Fitting a nanobody to a homing endonuclease surface

The site is a helical surface where glutamates, arginines and glutamines mingle with leucines and isoleucines. A binder must cover the greasy patches without stranding polar groups that give up their water. The target is a LAGLIDADG homing endonuclease domain-containing protein from candidate-phylum bacteria, and the binder is a nanobody. All structures and binding outcomes here are computed, not measured.

Target: MLSDNQSDADNQQERPSIENIPEDTGWYLSGFTDGEGSFNVSTINRNKDFKTGWKIALSFNISQRDTTVLNLFQKTLQCGTFRKRKDGVTYYEVRRIDDLQNTVIPFFERFILKSVSKRKQFEIFREILQIVAQKEHLTTNGLKKIFLLRQTIVVGRKRKYTLEQILSRSHIRNPQRLHA

Starting nanobody: QVQLVETGGGLVQAGGSLRLSCAASGRTFNEYYMAWFRQAPGTEREFVALIFLYITTYYADSVKGRFVISRDNDKNMAYLQMNSLKSEDTAIYYCGATRRYVVNLSDLRNGVAYWGQGTQVTVSS

Modelled complex:
Amino acid sequence: MLSDNQSDADNQQERPSIENIPEDTGWYLSGFTDGEGSFNVSTINRNKDFKTGWKIALSFNISQRDTTVLNLFQKTLQCGTFRKRKDGVTYYEVRRIDDLQNTVIPFFERFILKSVSKRKQFEIFREILQIVAQKEHLTTNGLKKIFLLRQTIVVGRKRKYTLEQILSRSHIRNPQRLHA
Amino acid sequence: QVQLVETGGGLVQAGGSLRLSCAASGRTFNEYYMAWFRQAPGTEREFVALIFLYITTYYADSVKGRFVISRDNDKNMAYLQMNSLKSEDTAIYYCGATRRYVVNLSDLRNGVAYWGQGTQVTVSS
Repeated sequence: MLSDNQSDADNQQERPSIENIPEDTGWYLSGFTDGEGSFNVSTINRNKDFKTGWKIALSFNISQRDTTVLNLFQKTLQCGTFRKRKDGVTYYEVRRIDDLQNTVIPFFERFILKSVSKRKQFEIFREILQIVAQKEHLTTNGLKKIFLLRQTIVVGRKRKYTLEQILSRSHIRNPQRLHA
Repeated sequence: QVQLVETGGGLVQAGGSLRLSCAASGRTFNEYYMAWFRQAPGTEREFVALIFLYITTYYADSVKGRFVISRDNDKNMAYLQMNSLKSEDTAIYYCGATRRYVVNLSDLRNGVAYWGQGTQVTVSS
């Protein structure tokens, strides 16, 4: 780590120290996430440039009409953006891989989610984030892992496609088999 | 809070196979990533394989294609299937557990919270 000027500015400018977040704030935001938060993995079929043809988008988000808690998230995590819908709902979103890896994940490692379903959603999100951070999602094997993990999140849903049905095509000529 | 016990080590001829088991006690096994490390005499403990909570796995380059890590969350077990063994695979093999997200696998050893006692694997030529 360099240097006198860079280290101090980078710490204050770029990332909070998770250990310095007050416990009451951290547990409040974790509890709020148990009820209202979402760890989303979106798979988007793009054109068939390579064999994959899929784009993977990751986000941590919370939507509310009253932005008070959303502002507290952004102030506390020092990352993320707001998106307002025309019906008056605002989303706080963290989508940058660096912010997810280095702020969001460590935050919830300290302030652990208590809801069983939200913890599972978070842990699956963490595994997919690792695959994306290692650039493995640009390969067929990495995509297989991501689709399998994503199906594990869905509690109680009926099966639509087997993993083999999803992976059987080199080109997606039968789109009813594979739409995220 | 997690106790780990490795089994399945022993003496095997080169080209042979062994399956190591790591039994975990504790109610929170499903909250830990599981890893195997190994240590030959006079060396530092080195990474062998890692499995996340569900399916994601990583391997050291020296064992890719020969070793397979797996886990059974219902039985609180982690496994290392070692195939096509070579004399350089001779080492004490350690099971480790960590809850920490690992951006760089080189940092994994320092993030292991619980270690087993190790099991000896000896590959004779």

Numbering runs sequentially along each chain, not by an antibody scheme. At the start, the binder's CDR2 loop lies around target E127, CDR3 reaches target Q130, and CDR1 meets target R119 and R126. Every swap is in the binder. Each candidate is built on and compared with the reference, the best design so far.

What happens to affinity when F52Y+Y58S is introduced? Result: predicted affinity falls sharply. In CDR2, F52 rests against target E127 and Q130, while Y58 covers target Q130, Q134 and E136. The candidate has no reliable placement, so its contacts are unknown. Losing the broad ring at 58 is a plausible cost, though neither swap is tested alone.

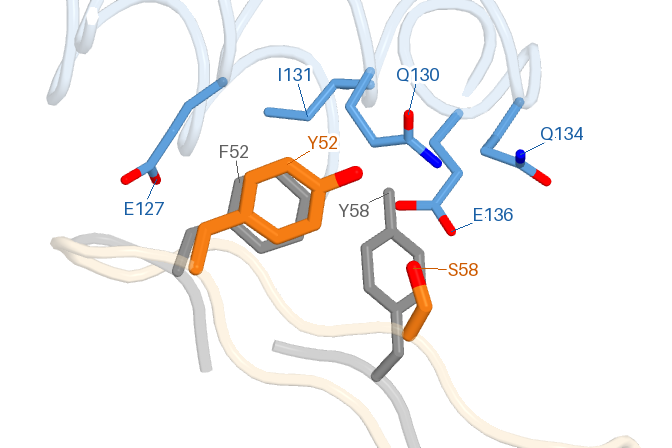
F52Y+Y58S near target E127, Q130 and Q134, with old side chains gray, new ones orange and target residues blue. In every panel, a dashed line is a polar contact in that particular model; some don't hold up in repeat predictions, and the text doesn't count them.

Would Y33H+L53K+V102S be a step backward? Result: no, in predicted binding it is more like standing still. K53 in CDR2 forms a salt bridge with target E123, and binder Y54 gains a hydrogen bond there. However, binder positions 33, 53 and 102 lose their hydrogen bonds to target R126, E127 and Q130, respectively. Gains and losses may cancel, and the reference stays.

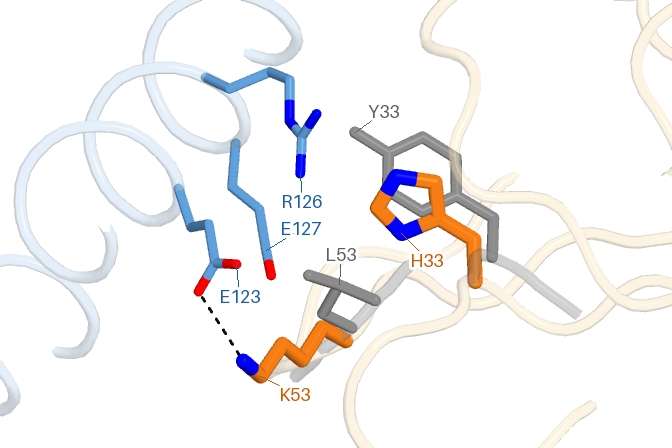
L53K and Y33H beside target E123, R126 and E127.

Does F52S+V103T compromise recognition of the target? Result: yes, predicted recognition is badly compromised. Serine removes the ring lying against target E127 and Q130. Threonine adds polarity at CDR3 position 103, whose backbone bonds to target Q134. No dependable complex emerges, perhaps because serine leaves a hollow, although threonine may share the blame.

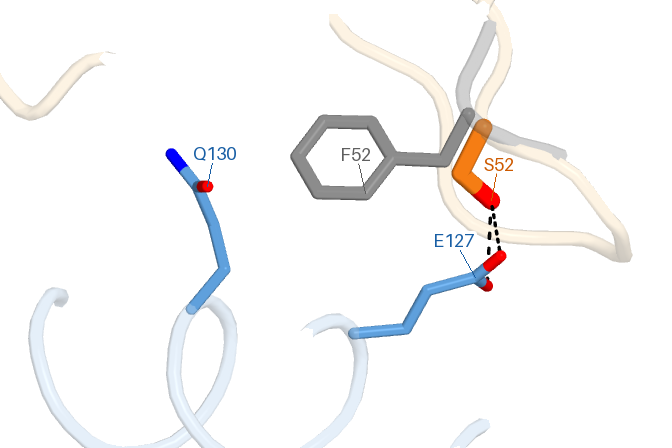
F52S beside target E127 and Q130.

After Y54L+Y58F, does the binder attach better than before? Result: yes, it is predicted to attach much better. L54 keeps tyrosine's contacts with target E123, I124 and E127 and adds L149. F58 trades target E136 for I131. Both CDR2 swaps thus reach hydrophobic side chains, which probably favor partners without a hydroxyl. Binder Y33 and Y101 also gain hydrogen bonds to target E123 and Q101, respectively. The pair carries forward as the new reference.

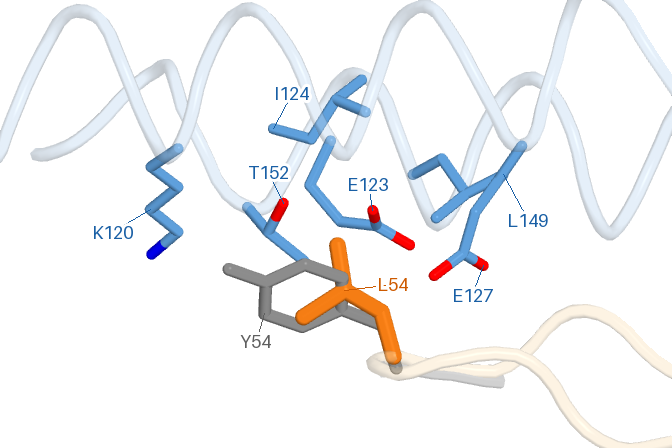
Y54L among target E123, I124, E127 and L149.

If the L54H+T56V+L105H variant were made, would it lose grip? Result: yes, its predicted grip would loosen greatly, with no trustworthy pose. Histidine brings polarity to the spot beside target I124 and L149. Valine resembles T56 in shape but lacks the hydroxyl that bonds to target E127. Either could matter, whereas binder L105 in CDR3 only grazes the target.

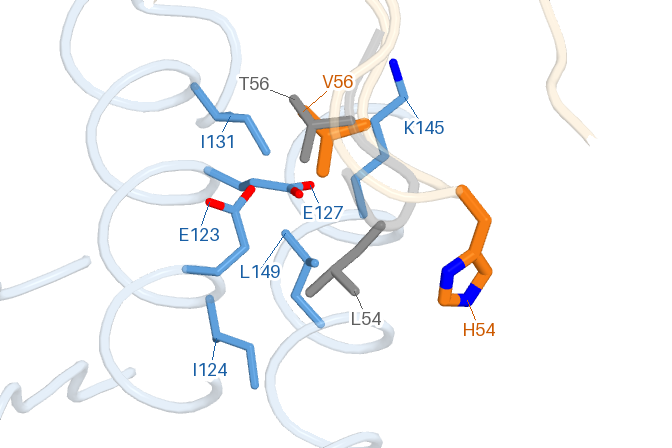
T56V and L54H laid onto the earlier pose, near target I124, E127 and L149.

Can F52Y+Y101F be regarded as beneficial for engagement? Result: no, it is predicted to be detrimental. Y52 gains a hydrogen bond to target Q130 and contact with R126. In CDR3, F101 keeps most of tyrosine's packing but loses target R126 and the hydrogen bonds to target Q101 and Q130. In this setting, the trade appears unfavorable.

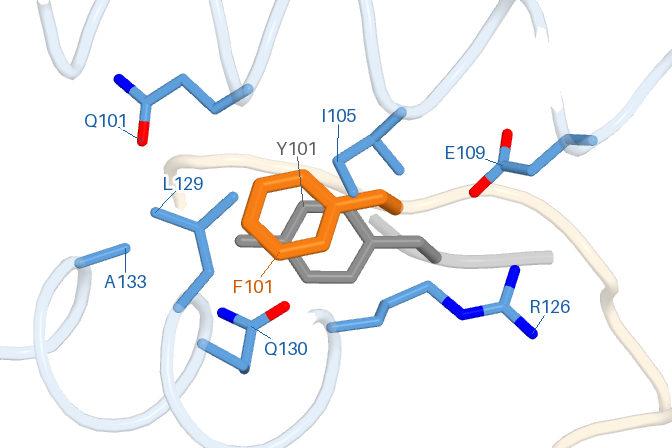
Y101F among target Q101, I105, L129 and Q130.

What does Y33L+R100K+V103I do to affinity? Result: predicted affinity falls steeply. L33 in CDR1 cannot make tyrosine's hydrogen bonds to target E123 and R126. K100, like the arginine before it, only brushes target E109. I103 stays against target Q101 and adds a backbone bond to Q134. These contacts do not readily explain so large a drop.

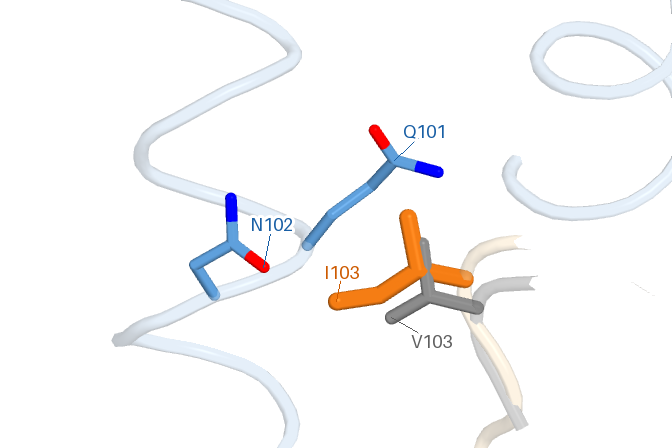
V103I beside target Q101 and N102.

Would F52W+Y101V+V102I set the binder back? Result: yes, predicted binding worsens greatly. W52 adds contact with target R126, but V101 withdraws from target Q101, I105, L129 and Q130, and I102 loses the backbone bond to Q130. The binder shifts, and its L54, F58 and V103 shed contacts too. Valine seems too short to do the work of the ring at 101.

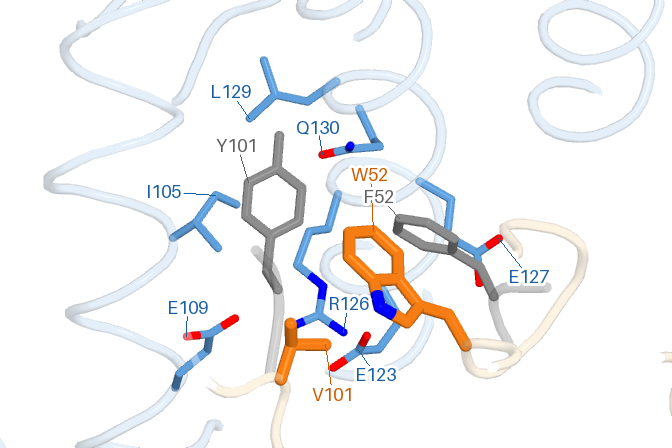
Y101V and F52W near target I105, R126, L129 and Q130.

Does F52Y+I55D+V103G compromise recognition? Result: no, predicted recognition improves. Y52 again bonds to target Q130. D55 gives up isoleucine's packing against target K145, L148 and L149, while G103 trades contact with target Q101 for a backbone bond to Q134. Binder L54 gains a backbone bond to target K145, and binder K64 a salt bridge with target E136. These polar links may outweigh the lost packing. All three swaps enter the reference.

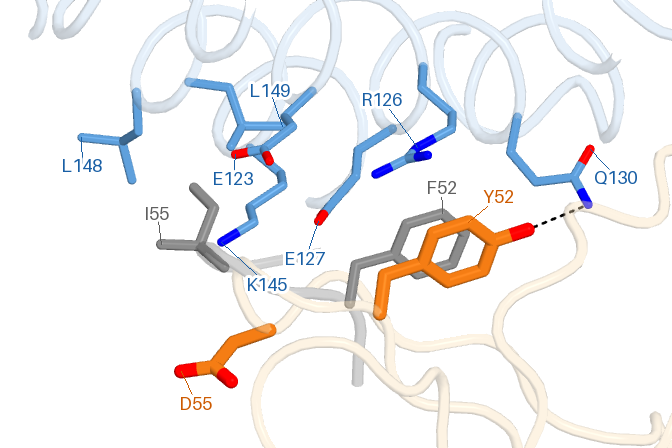
F52Y and I55D near target Q130, K145 and L149.

With Y33M+Y101F+S106G, does the binder attach better? Result: no, it is predicted to attach about as before. M33 loses hydrogen bonds to target E109 and R126. F101 loses those to target Q101 and Q130 but adds contact with L129. Binder position 106 has no lasting contact either way. Those hydrogen bonds look dispensable here, and the reference is unchanged.

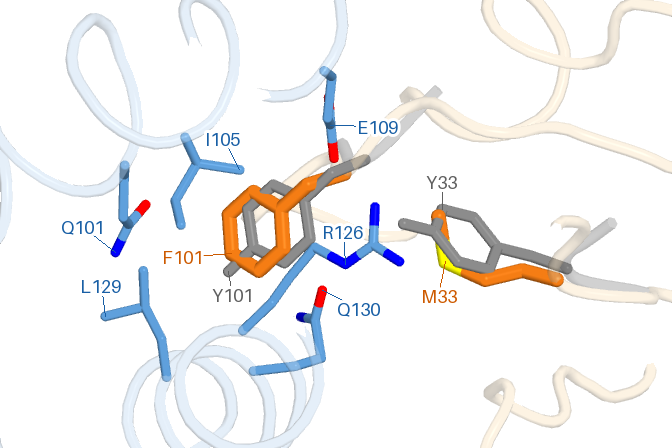
Y101F and Y33M near target E109, R126, L129 and Q130.

Would the L54W+Y101W+G103N variant lose grip? Result: yes, its predicted grip would loosen severely. All three side chains grow: at 54 beside target I124 and L149, at 101 beside target I105 and Q130, and at 103 beside target Q134. Crowding is a reasonable guess, but the model settles on no arrangement that could confirm it.

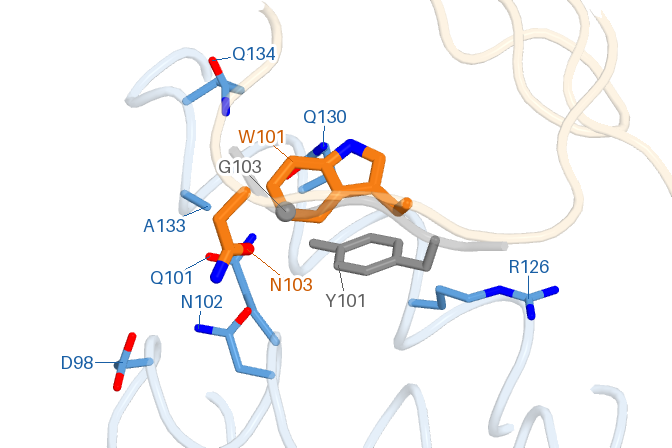
Y101W and G103N laid onto the earlier pose, near target Q101, Q130 and Q134.

Is Y101M+V102I+L105D beneficial for engagement? Result: no, it is predicted to be highly detrimental, and the placement is uncertain. Methionine replaces the flat ring against target I105 and R126 with a flexible chain. Isoleucine enlarges a residue whose backbone bonds to target Q130, and aspartate puts charge where leucine meets target Q134. Together they may unseat CDR3.

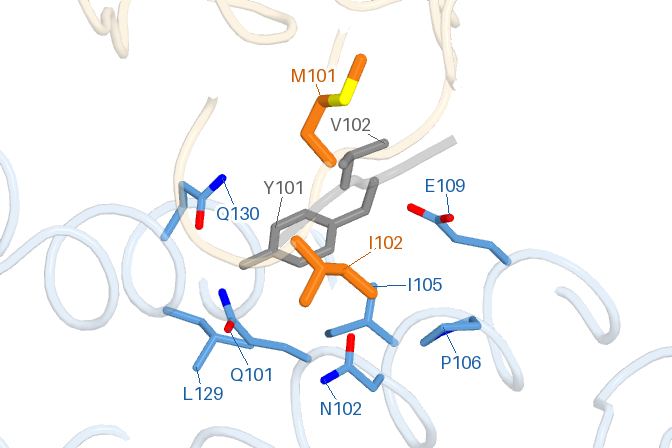
Y101M and V102I laid onto the earlier pose, near target Q101, I105 and Q130.

How does affinity respond to T56S+F58W+Y101W? Result: predicted affinity plunges, leaving no credible docking. Serine keeps a hydroxyl for target E127 but drops the methyl group from a residue that touches target I131. Tryptophans enlarge both rings flanking target Q130. Being aromatic may not suffice if a ring is too large for its place.

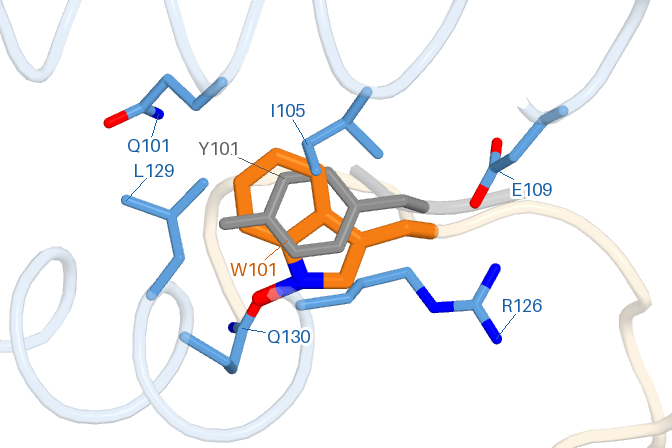
Y101W among target Q101, I105, R126 and Q130.

Would Y33M+G103L+L105G be a step backward? Result: yes, predicted binding worsens drastically, and the complex is poorly defined. Y33M already appeared in a neutral candidate, so suspicion falls on CDR3. There, leucine adds bulk where the G103 backbone bonds to target Q134, and glycine removes the L105 side chain that leans on that same glutamine.

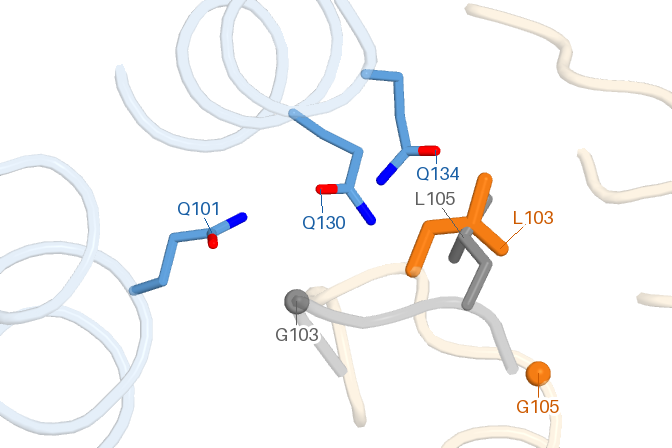
G103L and L105G laid onto the earlier pose, near target Q101, Q130 and Q134.

Does Y33P+Y101F+D107L compromise recognition? Result: no, predicted recognition improves. P33 gives up hydrogen bonds to target E109 and R126. F101 again trades tyrosine's side-chain bonds for contact with target L129, and binder position 107 remains without steady contact. Binder Y52 now reaches target R126, and binder L53 gains a backbone bond to target E123. Meanwhile, the links from binder L54, K64 and G103 to target K145, E136 and Q134, respectively, disappear. The contacts do not clearly explain the gain, which might reflect loop shape. This candidate becomes the reference.

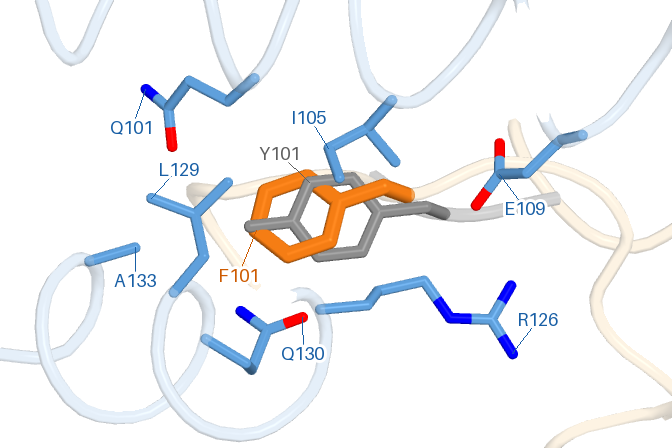
Y101F among target I105, R126, L129 and Q130.

After F101V+N104V+L105F, does the binder attach better? Result: no, it is predicted to attach far less well, with no convincing fit. Valine again removes the ring spanning target I105, L129 and Q130. The other swaps alter CDR3 beside target Q134, which N104 skims and L105 rests against. The missing ring is a likely contributor, though it is not isolated.

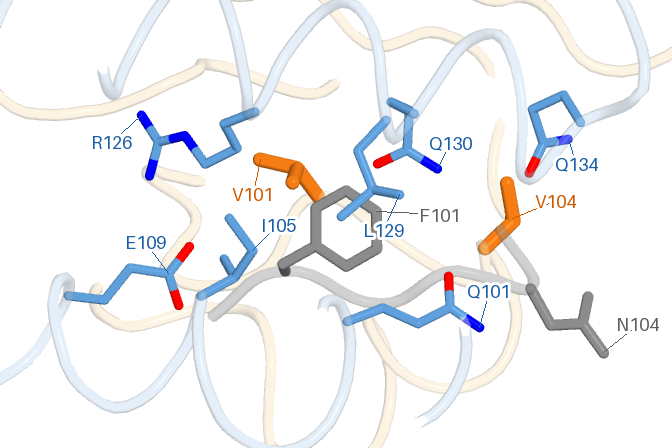
F101V and N104V laid onto the earlier pose, near target I105, Q130 and Q134.

If Y52V+R100Q+L105F were made, would it lose grip? Result: yes, its predicted grip would slacken greatly. Valine removes both the ring and the hydroxyl that engage target Q130. Glutamine cannot keep the salt bridge that binder R100 now makes with target E19, and phenylalanine adds bulk at target Q134. With the pose unresolved, these costs cannot be separated.

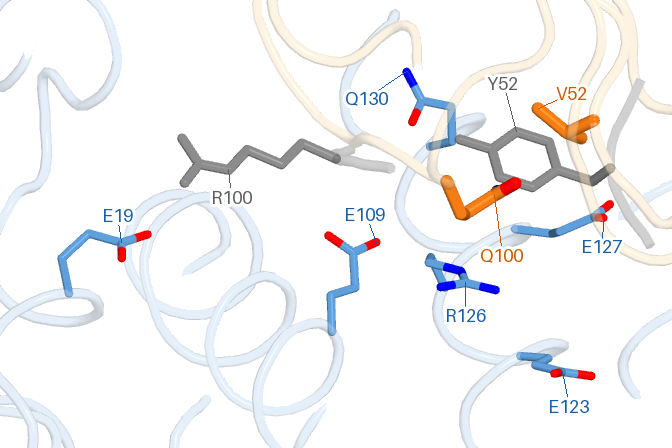
Y52V and R100Q near target E19, E127 and Q130.

Can L54E+F58Y+G103Y be regarded as beneficial? Result: no, it is predicted to be strongly detrimental, and no secure pose is found. Glutamate puts negative charge between target E123 and E127, beside hydrophobic I124 and L149, which probably brings repulsion and poor solvation. Y58 restores a hydroxyl near target I131, and Y103 adds a large ring where glycine's backbone now bonds to target Q130.

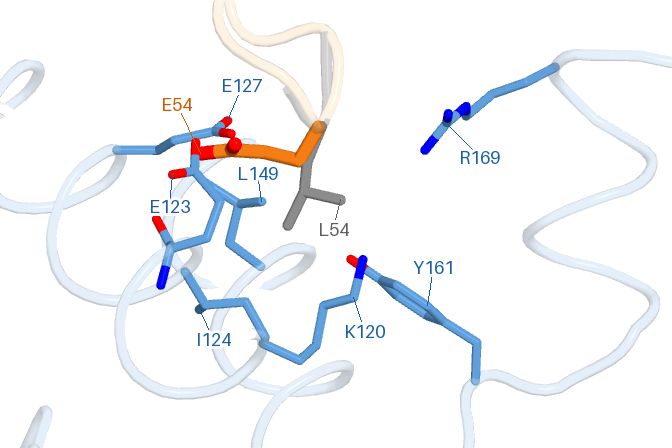
L54E laid onto the earlier pose, near target E123, I124, E127 and L149.

The best design overall carries Y33P+F52Y+Y54L+I55D+Y58F+Y101F+V103G+D107L. It is predicted to bind far better than the start, and its modeled interface is confident.

Final nanobody: QVQLVETGGGLVQAGGSLRLSCAASGRTFNEYPMAWFRQAPGTEREFVALIYLLDTTFYADSVKGRFVISRDNDKNMAYLQMNSLKSEDTAIYYCGATRRFVGNLSLLRNGVAYWGQGTQVTVSS

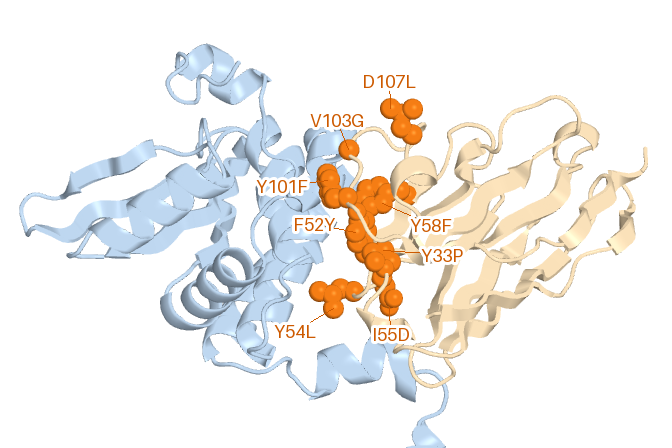
The final complex, with the target pale blue, the binder pale orange and side chains that differ from the start as orange spheres.

The predictions favor a binder that clasps target E127 with CDR2 and surrounds target Q130 with rings and backbone bonds. The backbone at binder positions 53, 54 and 56 bonds to target E127, as does the threonine hydroxyl at 56. Leucine at 54 and phenylalanine at 58 cover the hydrophobic spots at target I124, L149 and I131. Binder position 52 suits a six-membered ring, with tyrosine adding a bond to target Q130.

In CDR3, the predictions favor phenylalanine or tyrosine at 101, against target I105 and L129. Valine at 102 and glycine at 103 present backbone to target Q130, arginine at 100 pairs with target E19, and leucine at 105 meets target Q134. Binder positions 33 and 55 can give up their original contacts in the right company.

The predictions argue against small side chains at 52, 58 or 101, tryptophan at the contact positions tried, histidine or glutamate at 54, and bulk at 103. Every swap comes with others, so these preferences are inferences. Context matters too: F52Y and Y101F lower predicted binding as a pair in one reference, yet both belong to the best design.